# Tuning a minibinder against a Chitinophaga RES family protein

The target was a RES family NAD+ phosphorylase from Chitinophaga, or possibly one domain of it. Its binding site was built largely from loops and was rich in positively charged side chains.

Target sequence: MTLFMLNRRAGSVDLLRRVNYAGYWNHAGVPCRYAVGQSSQCVLEKEMVKRFGMIPKDAKIVVLDVPDGSIEYFPEEELPDGWDDVRVRLVAREFGTARLRKTKKLLLAFPSISLHREWIYVINITHPLAKQIRVLDYYPAIRQPGQTRQARIFS

The starting design was a helical minibinder of 66 residues: SEFEALLEAEAADLGENLRHRKKVYGDITEEEIEEILKRFREAARKEPTLKNLYKVRYEFYDRYLD

The predicted pose of the binder on its target:
């Protein structure tokens, strides 16, 4: 399946790096990576964008080829009360951490807190299939006038 | 206020990440962590808007966690 990340630059993406900082659904030190199902979601998804504060000119959309594996979905009905309260993040963080430590799945899918009917995919990078994830492409998240000629020249 | 609640949530996140850096790399002290968190709160409160909060978050993550 195709997933998308927002990153400062594609060349610095180490998908298998085990050292990991805290995210919405993980405590620091839990090995995982965050992706979304649509490239536009990368810039609309507040939890992804806040890593950049505002979207910098050099932010990249990174296109991932994620091997077909297994996904565990957590619909809102299965989540603990307070999971979507961005002021009190321990509820979601502890839930996601517990699931990541037990999972045999490649992906955990949690509801977006800011976009109706959208998923946040948390990649379990300890899964054997994680080594098959490939970067298919990357391009600037923010288009500027005249960028088409520059993109054709780069390599 | 909403700003202060979100600021404290972001400060807690930054603190968790800095202490993880200390645990893994040992290249930062608890005293340095507390100074960084103090500077983070000060910079965010200079302009108490969500836009500034997330700009300051980006700057601090880039400098101390990247």
């Amino acid at each position: 399946m195709t997933l998308f990340m927002l990153n400062r630059r594609a060349g610095s993406v180490d998908l298998l790096r085990r050292v990991n900082y805290a995210g919405y659904w993980n405590h620091a030190g839990v090995p995982c990576r965050y992706a979304v199902g649509q490239s536009s979601q990368c810039v609309l998804e507040k939890e992804m964008v806040k890593r950049f504060g505002m979207i910098p000119k050099d932010a990249k959309i990174v296109v991932l080829d994620v091997p077909d594996g297994s996904i565990e979905y957590f619909p809102e009905e299965e989540l603990p009360d307070g999971w979507d309260d961005v002021r009190v993040r321990l509820v979601a963080r502890e839930f996601g951490t517990a699931r990541l430590r037990k999972t045999k799945k490649l992906l955990l899918a949690f509801p977006s807190i800011s976009l109706h009917r959208e998923w946040i995919y948390v990649i379990n990078i300890t899964h054997p299939l994680a080594k098959q994830i490939r970067v298919l492409d990357y391009y600037p998240a923010i288009r500027q006038p005249g960028q088409t000629r520059q993109a054709r020249i780069f390599s | 206020s909403e700003f202060e609640a979100l600021l404290e949530a972001e400060a807690a996140d930054l603190g968790e990440n800095l202490r993880h850096r200390k645990k893994v790399y040992g290249d930062i002290t608890e005293e340095e962590i507390e100074e960084i968190l103090k500077r983070f709160r000060e910079a965010a409160r200079k302009e108490p808007t969500l836009k500034n909060l997330y700009k300051v978050r980006y700057e601090f993550y880039d400098r101390y966690l990247d």

All structures and outcomes described here were predicted by computer, and none was measured in the lab.

The binder's first helix ran from the target's R87, R89 and R93 toward a loop carrying Y21, H27 and A28. Its third helix lay against the target's K50 and reached R8. Each design added substitutions to the best sequence so far, called the template.

## F3Y/K51E

Binder F3, in the first helix, had no consistent partner, and K51, in the third, only grazed the target's M54. Predicted affinity stayed about level, and the template was kept. Neither new side chain settled against the target, which probably explains the lack of effect.

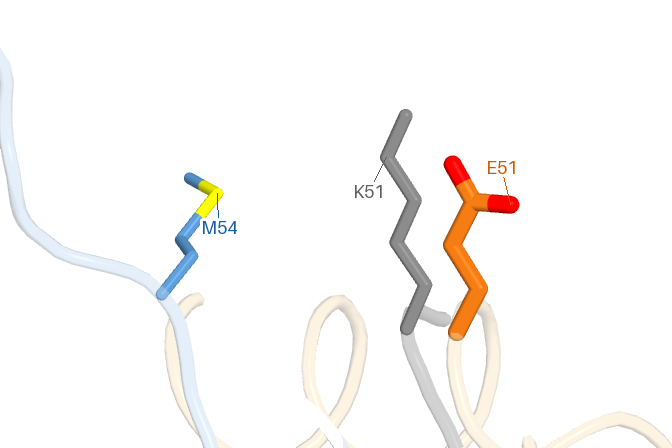
Binder substitution K51E near target M54, with the old side chain in gray, the new one in orange and the target in blue. Each close-up shows one of several predicted models, with close polar atoms joined by dashes; a bond that most other predictions lack is treated as absent in the text.

## E10R/L65I

Binder E10 formed salt bridges from the first helix to the target's K50 and R89, while L65, in the third, rested on target Y21. Predicted binding was far weaker, and the binder could not be placed reliably. An arginine facing two positive groups would be expected to repel them, although L65I may also have contributed.

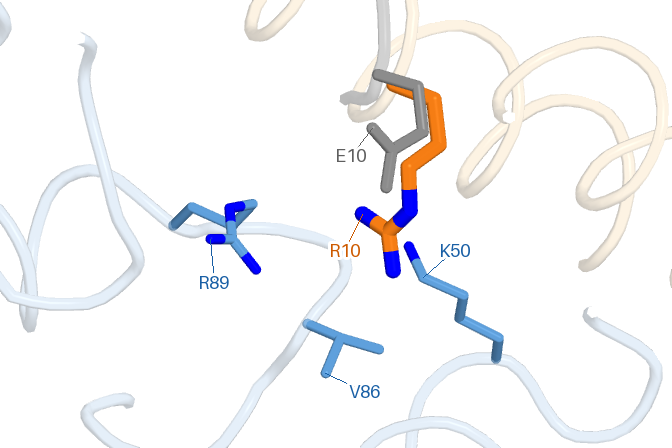
Binder substitution E10R with target K50, V86 and R89.

## A5W/Y25P

Near opposite ends of the first helix, A5 touched the target's R87 and Y25 touched its V19. This design underperformed in silico. W5 still met R87, but binder L6 and A9 lost that contact. P25 had no steady partner, and binder H20 left target Y21. The bulky tryptophan may have displaced its neighbors, or proline may have distorted the helix end.

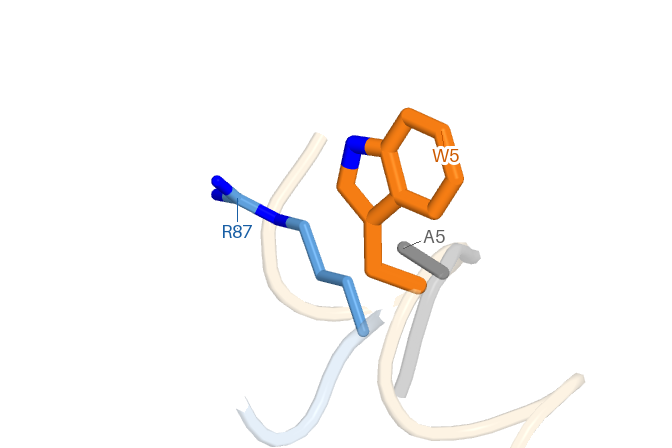
Binder substitution A5W beside target R87.

## E16Q/Y54K

Binder E16 sat against the target's A22, H27 and A28, hydrogen bonding to H27 and the A28 backbone and forming a salt bridge with R93. Y54, in the third helix, lay on target K50 and G53. Predicted affinity fell sharply, leaving no dependable model of the complex. Glutamine can hydrogen bond but lacks the charge to pair with arginine, a plausible cost that could not be separated from losing the tyrosine ring.

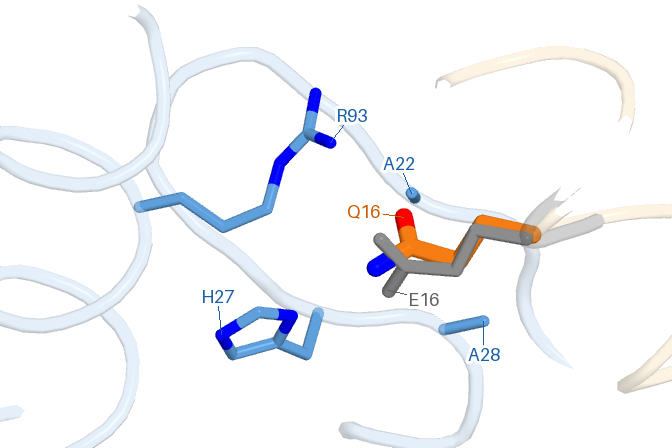
Binder substitution E16Q, overlaid on the template's pose, with target A22, H27, A28 and R93.

## L6D/R57W

Binder L6 nestled against target V86 and R87. Binder R57 contacted target K50 and R51, hydrogen bonding to the K50 backbone despite their like charges. The modelled interaction got weaker. D6 gained a salt bridge to R87 but gave up the leucine's packing, and W57 kept only packing against K50. The new charge pair apparently did not repay those losses.

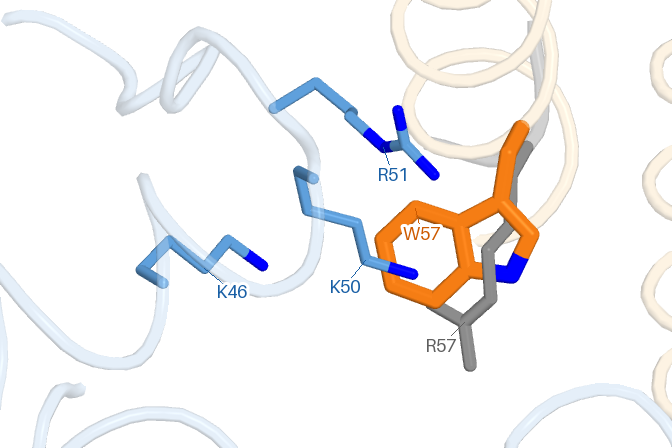
Binder substitution R57W with target K46, K50 and R51.

## E16L/N17L

Binder E16 linked target H27, A28 and R93, while N17 leaned on target Y21 and hydrogen bonded to the A22 backbone. With leucine at both positions, predicted binding was much weaker, and no trustworthy arrangement emerged. Leucine side chains cannot hydrogen bond, so the loop's polar groups probably lost their partners.

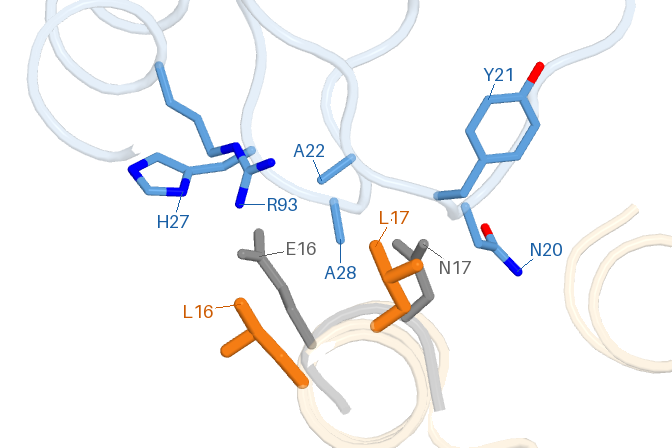
Binder substitutions E16L/N17L with target Y21, A22, H27, A28 and R93.

## D13F/N17E

In the middle of the first helix, D13 bridged the target's R89 and R93, and N17 met its Y21 and A22. The design underperformed badly in silico, and its placement was uncertain. Phenylalanine removed a charge suited to the arginines, while glutamate, unlike asparagine, cannot normally donate a hydrogen bond. Either could have mattered.

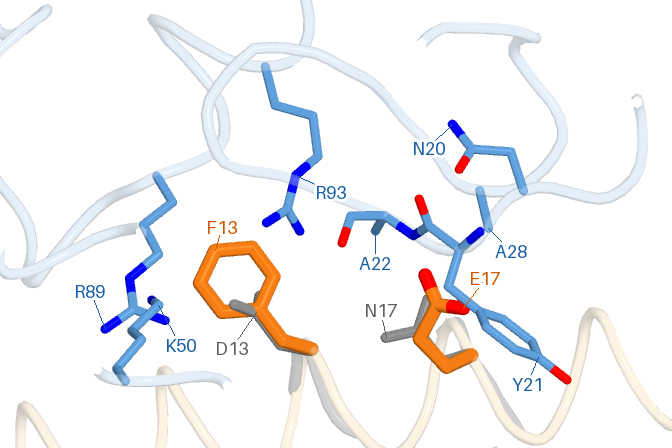
Binder substitutions D13F/N17E, superimposed on the template's pose, with target Y21, A22, R89 and R93.

## E10D/K51E

Binder E10 paired with target K50 and R89, whereas K51 only brushed target M54. Predicted affinity rose, and this design became the template, carrying both substitutions forward.

The shorter D10 kept just the R89 salt bridge, and E51 skimmed target F52. Binder R57 traded its closeness to target K50 for R89, Y58 moved from target F52 to P56, and Y25 loosened from target V19. Because K51E had made little difference alongside F3Y, E10D seemed the likelier cause, perhaps through a small shift in how the helices sat. The contacts alone did not explain the gain.

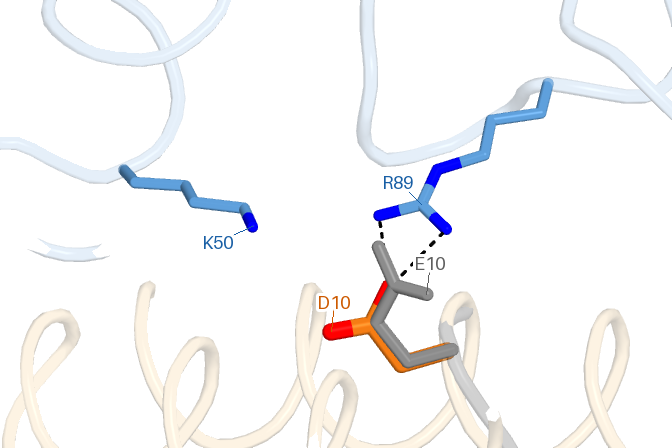
Binder substitution E10D with target K50 and R89.

## D10P/R21I

Binder D10 held the salt bridge to target R89, and R21, further along the helix, had only glancing contact with target Y21. The modelled interaction got far weaker, with no reliable binding geometry. Proline both removes the acid and tends to break helices, making it the more obvious suspect, though R21I was not tested alone.

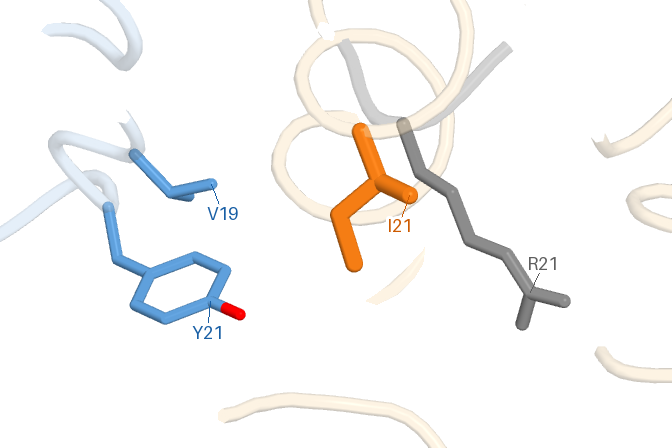
Binder substitution R21I near target V19 and Y21.

## E16Y/L50E

Binder E16 engaged target H27, A28 and R93, while L50, in the third helix, just reached target R51. Predicted affinity fell. Y16 preserved both hydrogen bonds but not the salt bridge, and E50 remained marginal. Other contacts shifted both ways: binder E2 gained target R87, for example, while binder L6 lost target V86. The missing charge beside R93 was one likely cost.

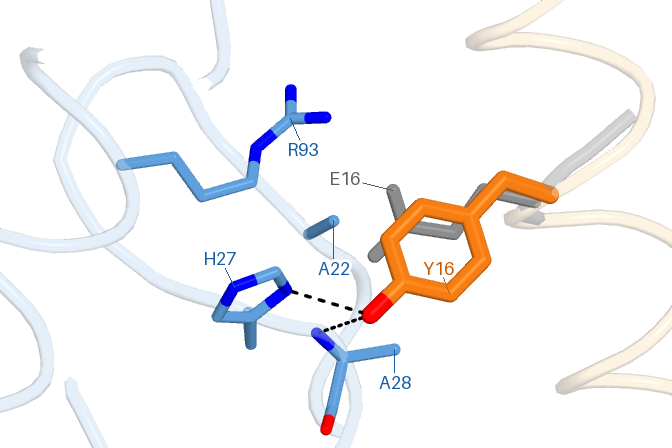
Binder substitution E16Y with target A22, H27, A28 and R93.

## E16D/L65G

Binder E16 spanned the gap between target H27 and R93, and L65 covered target Y21. Predicted binding weakened greatly, and the complex could not be modelled with confidence. Aspartate kept the charge but may have been too short to reach every partner. Glycine, meanwhile, removed a packing side chain and could have frayed the third helix.

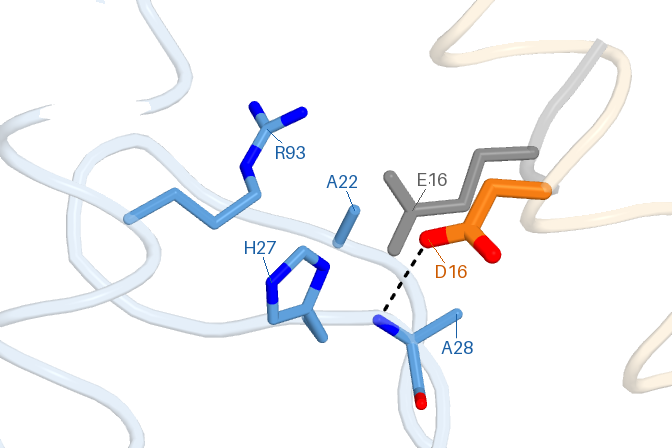
Binder substitution E16D among target A22, H27, A28 and R93.

## H20Y/K55R

Late in the first helix, H20 lay against the target's Y21 and A28. K55, in the third, hardly met target M54. This design outperformed the template in silico and replaced it, so both substitutions were carried forward.

Y20 retained the histidine's partners and added target V19, N20 and G29, while R55 stayed peripheral. The larger ring plausibly helped by covering more of the loop, though its effect was not isolated from K55R.

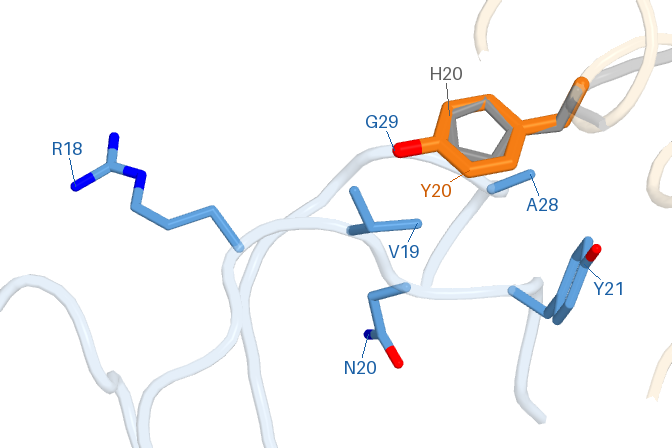
Binder substitution H20Y with target V19, N20, Y21, A28 and G29.

## Y20L/L65V

Binder Y20 spread across the target loop, and L65 met target Y21 from the third helix. Predicted affinity dropped steeply. L20 no longer reached target V19 or N20, although V65 still touched Y21. Binder A9 also lost target R87, and D62 lost its salt bridge to target R8. Two smaller side chains probably left the surface around Y21 less well covered.

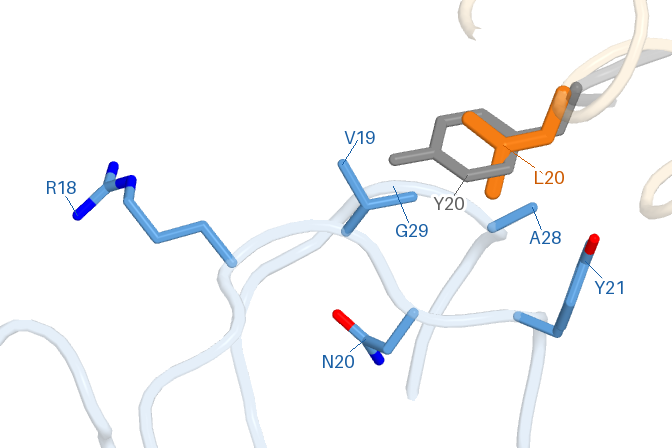
Binder substitution Y20L against target V19, N20, Y21, A28 and G29.

## D62F/L65F

Toward the end of the third helix, D62 paired with target R8 and L65 rested on target Y21. The modelled interaction was essentially unchanged, and neither substitution was kept. F62 lay along R8, F65 stayed on Y21, and binder R57 gained a salt bridge to target E47. New contacts may have offset the lost charge pair, or that pair may have contributed little.

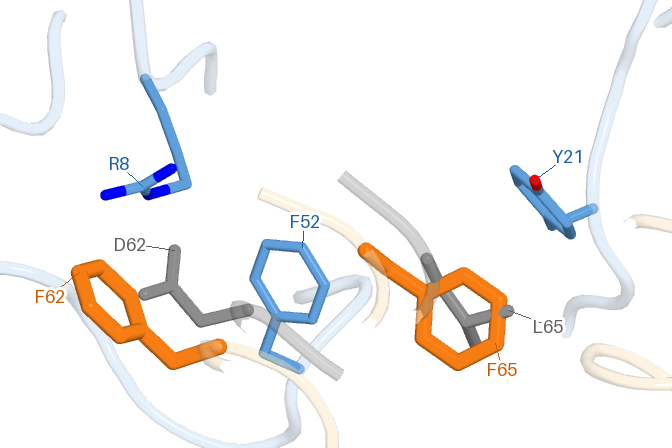
Binder substitutions D62F/L65F with target R8, Y21 and F52.

## L6K/N17V

Binder L6 contacted target V86 and R87, while N17 engaged target Y21 and the A22 backbone. The result was far weaker predicted binding, without a credible docked structure. Lysine brought positive charge toward an arginine-rich patch, and valine lacks asparagine's hydrogen-bonding amide, so both were plausible liabilities.

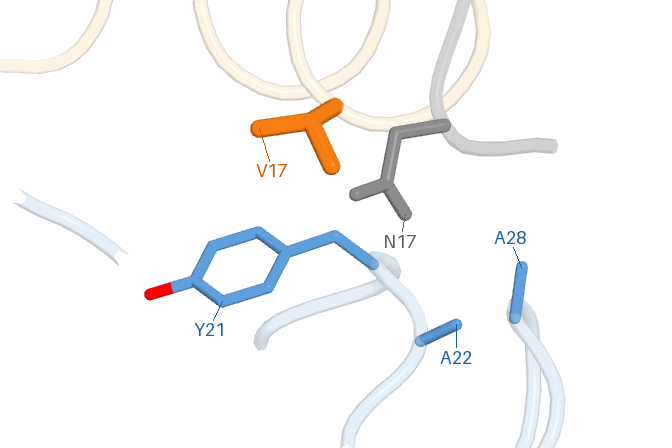
Binder substitution N17V with target Y21, A22 and A28.

## L6K/E16I

Binder L6 sat on target V86 and R87, and E16 made its polar links to target H27, A28 and R93. In silico, the design underperformed by a wide margin. K6 kept V86 and formed a salt bridge with target E47, but approached the positive R89. I16 made only faint contact. Losing the glutamate's network probably hurt, with repulsion at position 6 possibly adding to it.

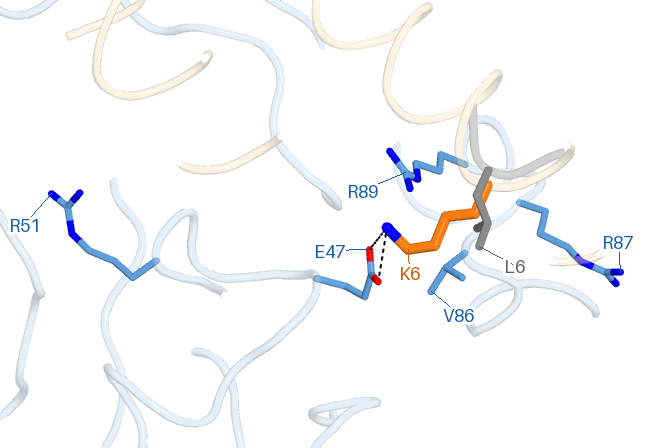
Binder substitution L6K with target E47, V86, R87 and R89.

## Y25W/D62N

Binder Y25 lightly brushed target R17, V19 and Y21, while D62 formed its salt bridge with target R8. Predicted affinity held roughly steady, so the template stayed. W25 settled onto V19, and N62 hydrogen bonded to R8. A small gain may have balanced a small loss, or both positions may simply have been tolerant.

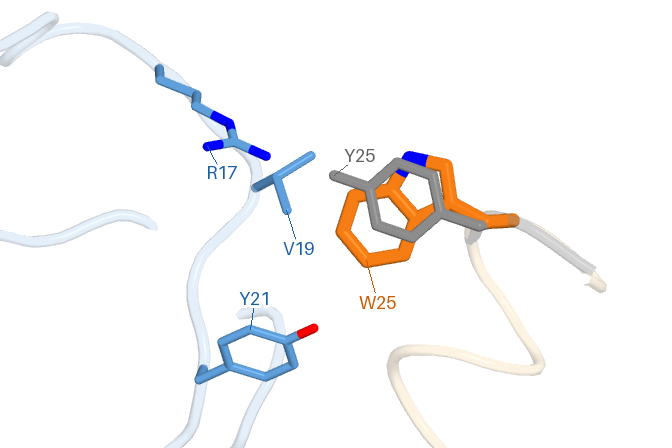
Binder substitution Y25W near target R17, V19 and Y21.

## What this target wants from a binder

The best design carried E10D/H20Y/K51E/K55R, and its predicted binding was far stronger than that of the starting design.

Final sequence: SEFEALLEADAADLGENLRYRKKVYGDITEEEIEEILKRFREAARKEPTLENLYRVRYEFYDRYLD

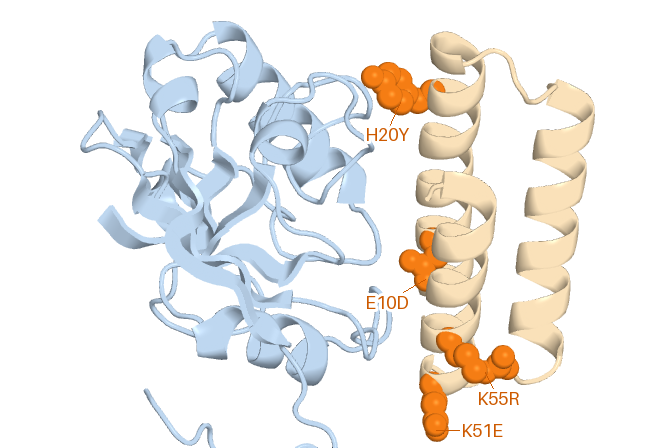
The final complex, with the target in pale blue, the binder in pale orange and the side chains of E10D/H20Y/K51E/K55R as orange spheres.

The predictions favored an acidic stripe along the binder's first helix, with D10, D13 and E16 facing the target's R89 and R93. Glutamate at 16 appeared to combine the necessary charge, reach and hydrogen bonding, and every design that replaced it did worse. The same held for designs replacing N17, which bonded to the target's backbone. Because substitutions came in pairs, these single-position preferences remain inferences.

Around that polar center, the predictions favored packing: leucine at binder position 6 against target V86 and R87, tyrosine at 20 across the Y21 loop, and leucine or phenylalanine at 65. Binder Y54 and Y58 added contacts from the third helix, while positions 3, 51 and 62 appeared more forgiving.

The changes to avoid, as modelled, were positive charge at binder positions 6 or 10, proline in the first helix, hydrophobic replacements at 13, 16 or 17, and smaller side chains at 20 and 65.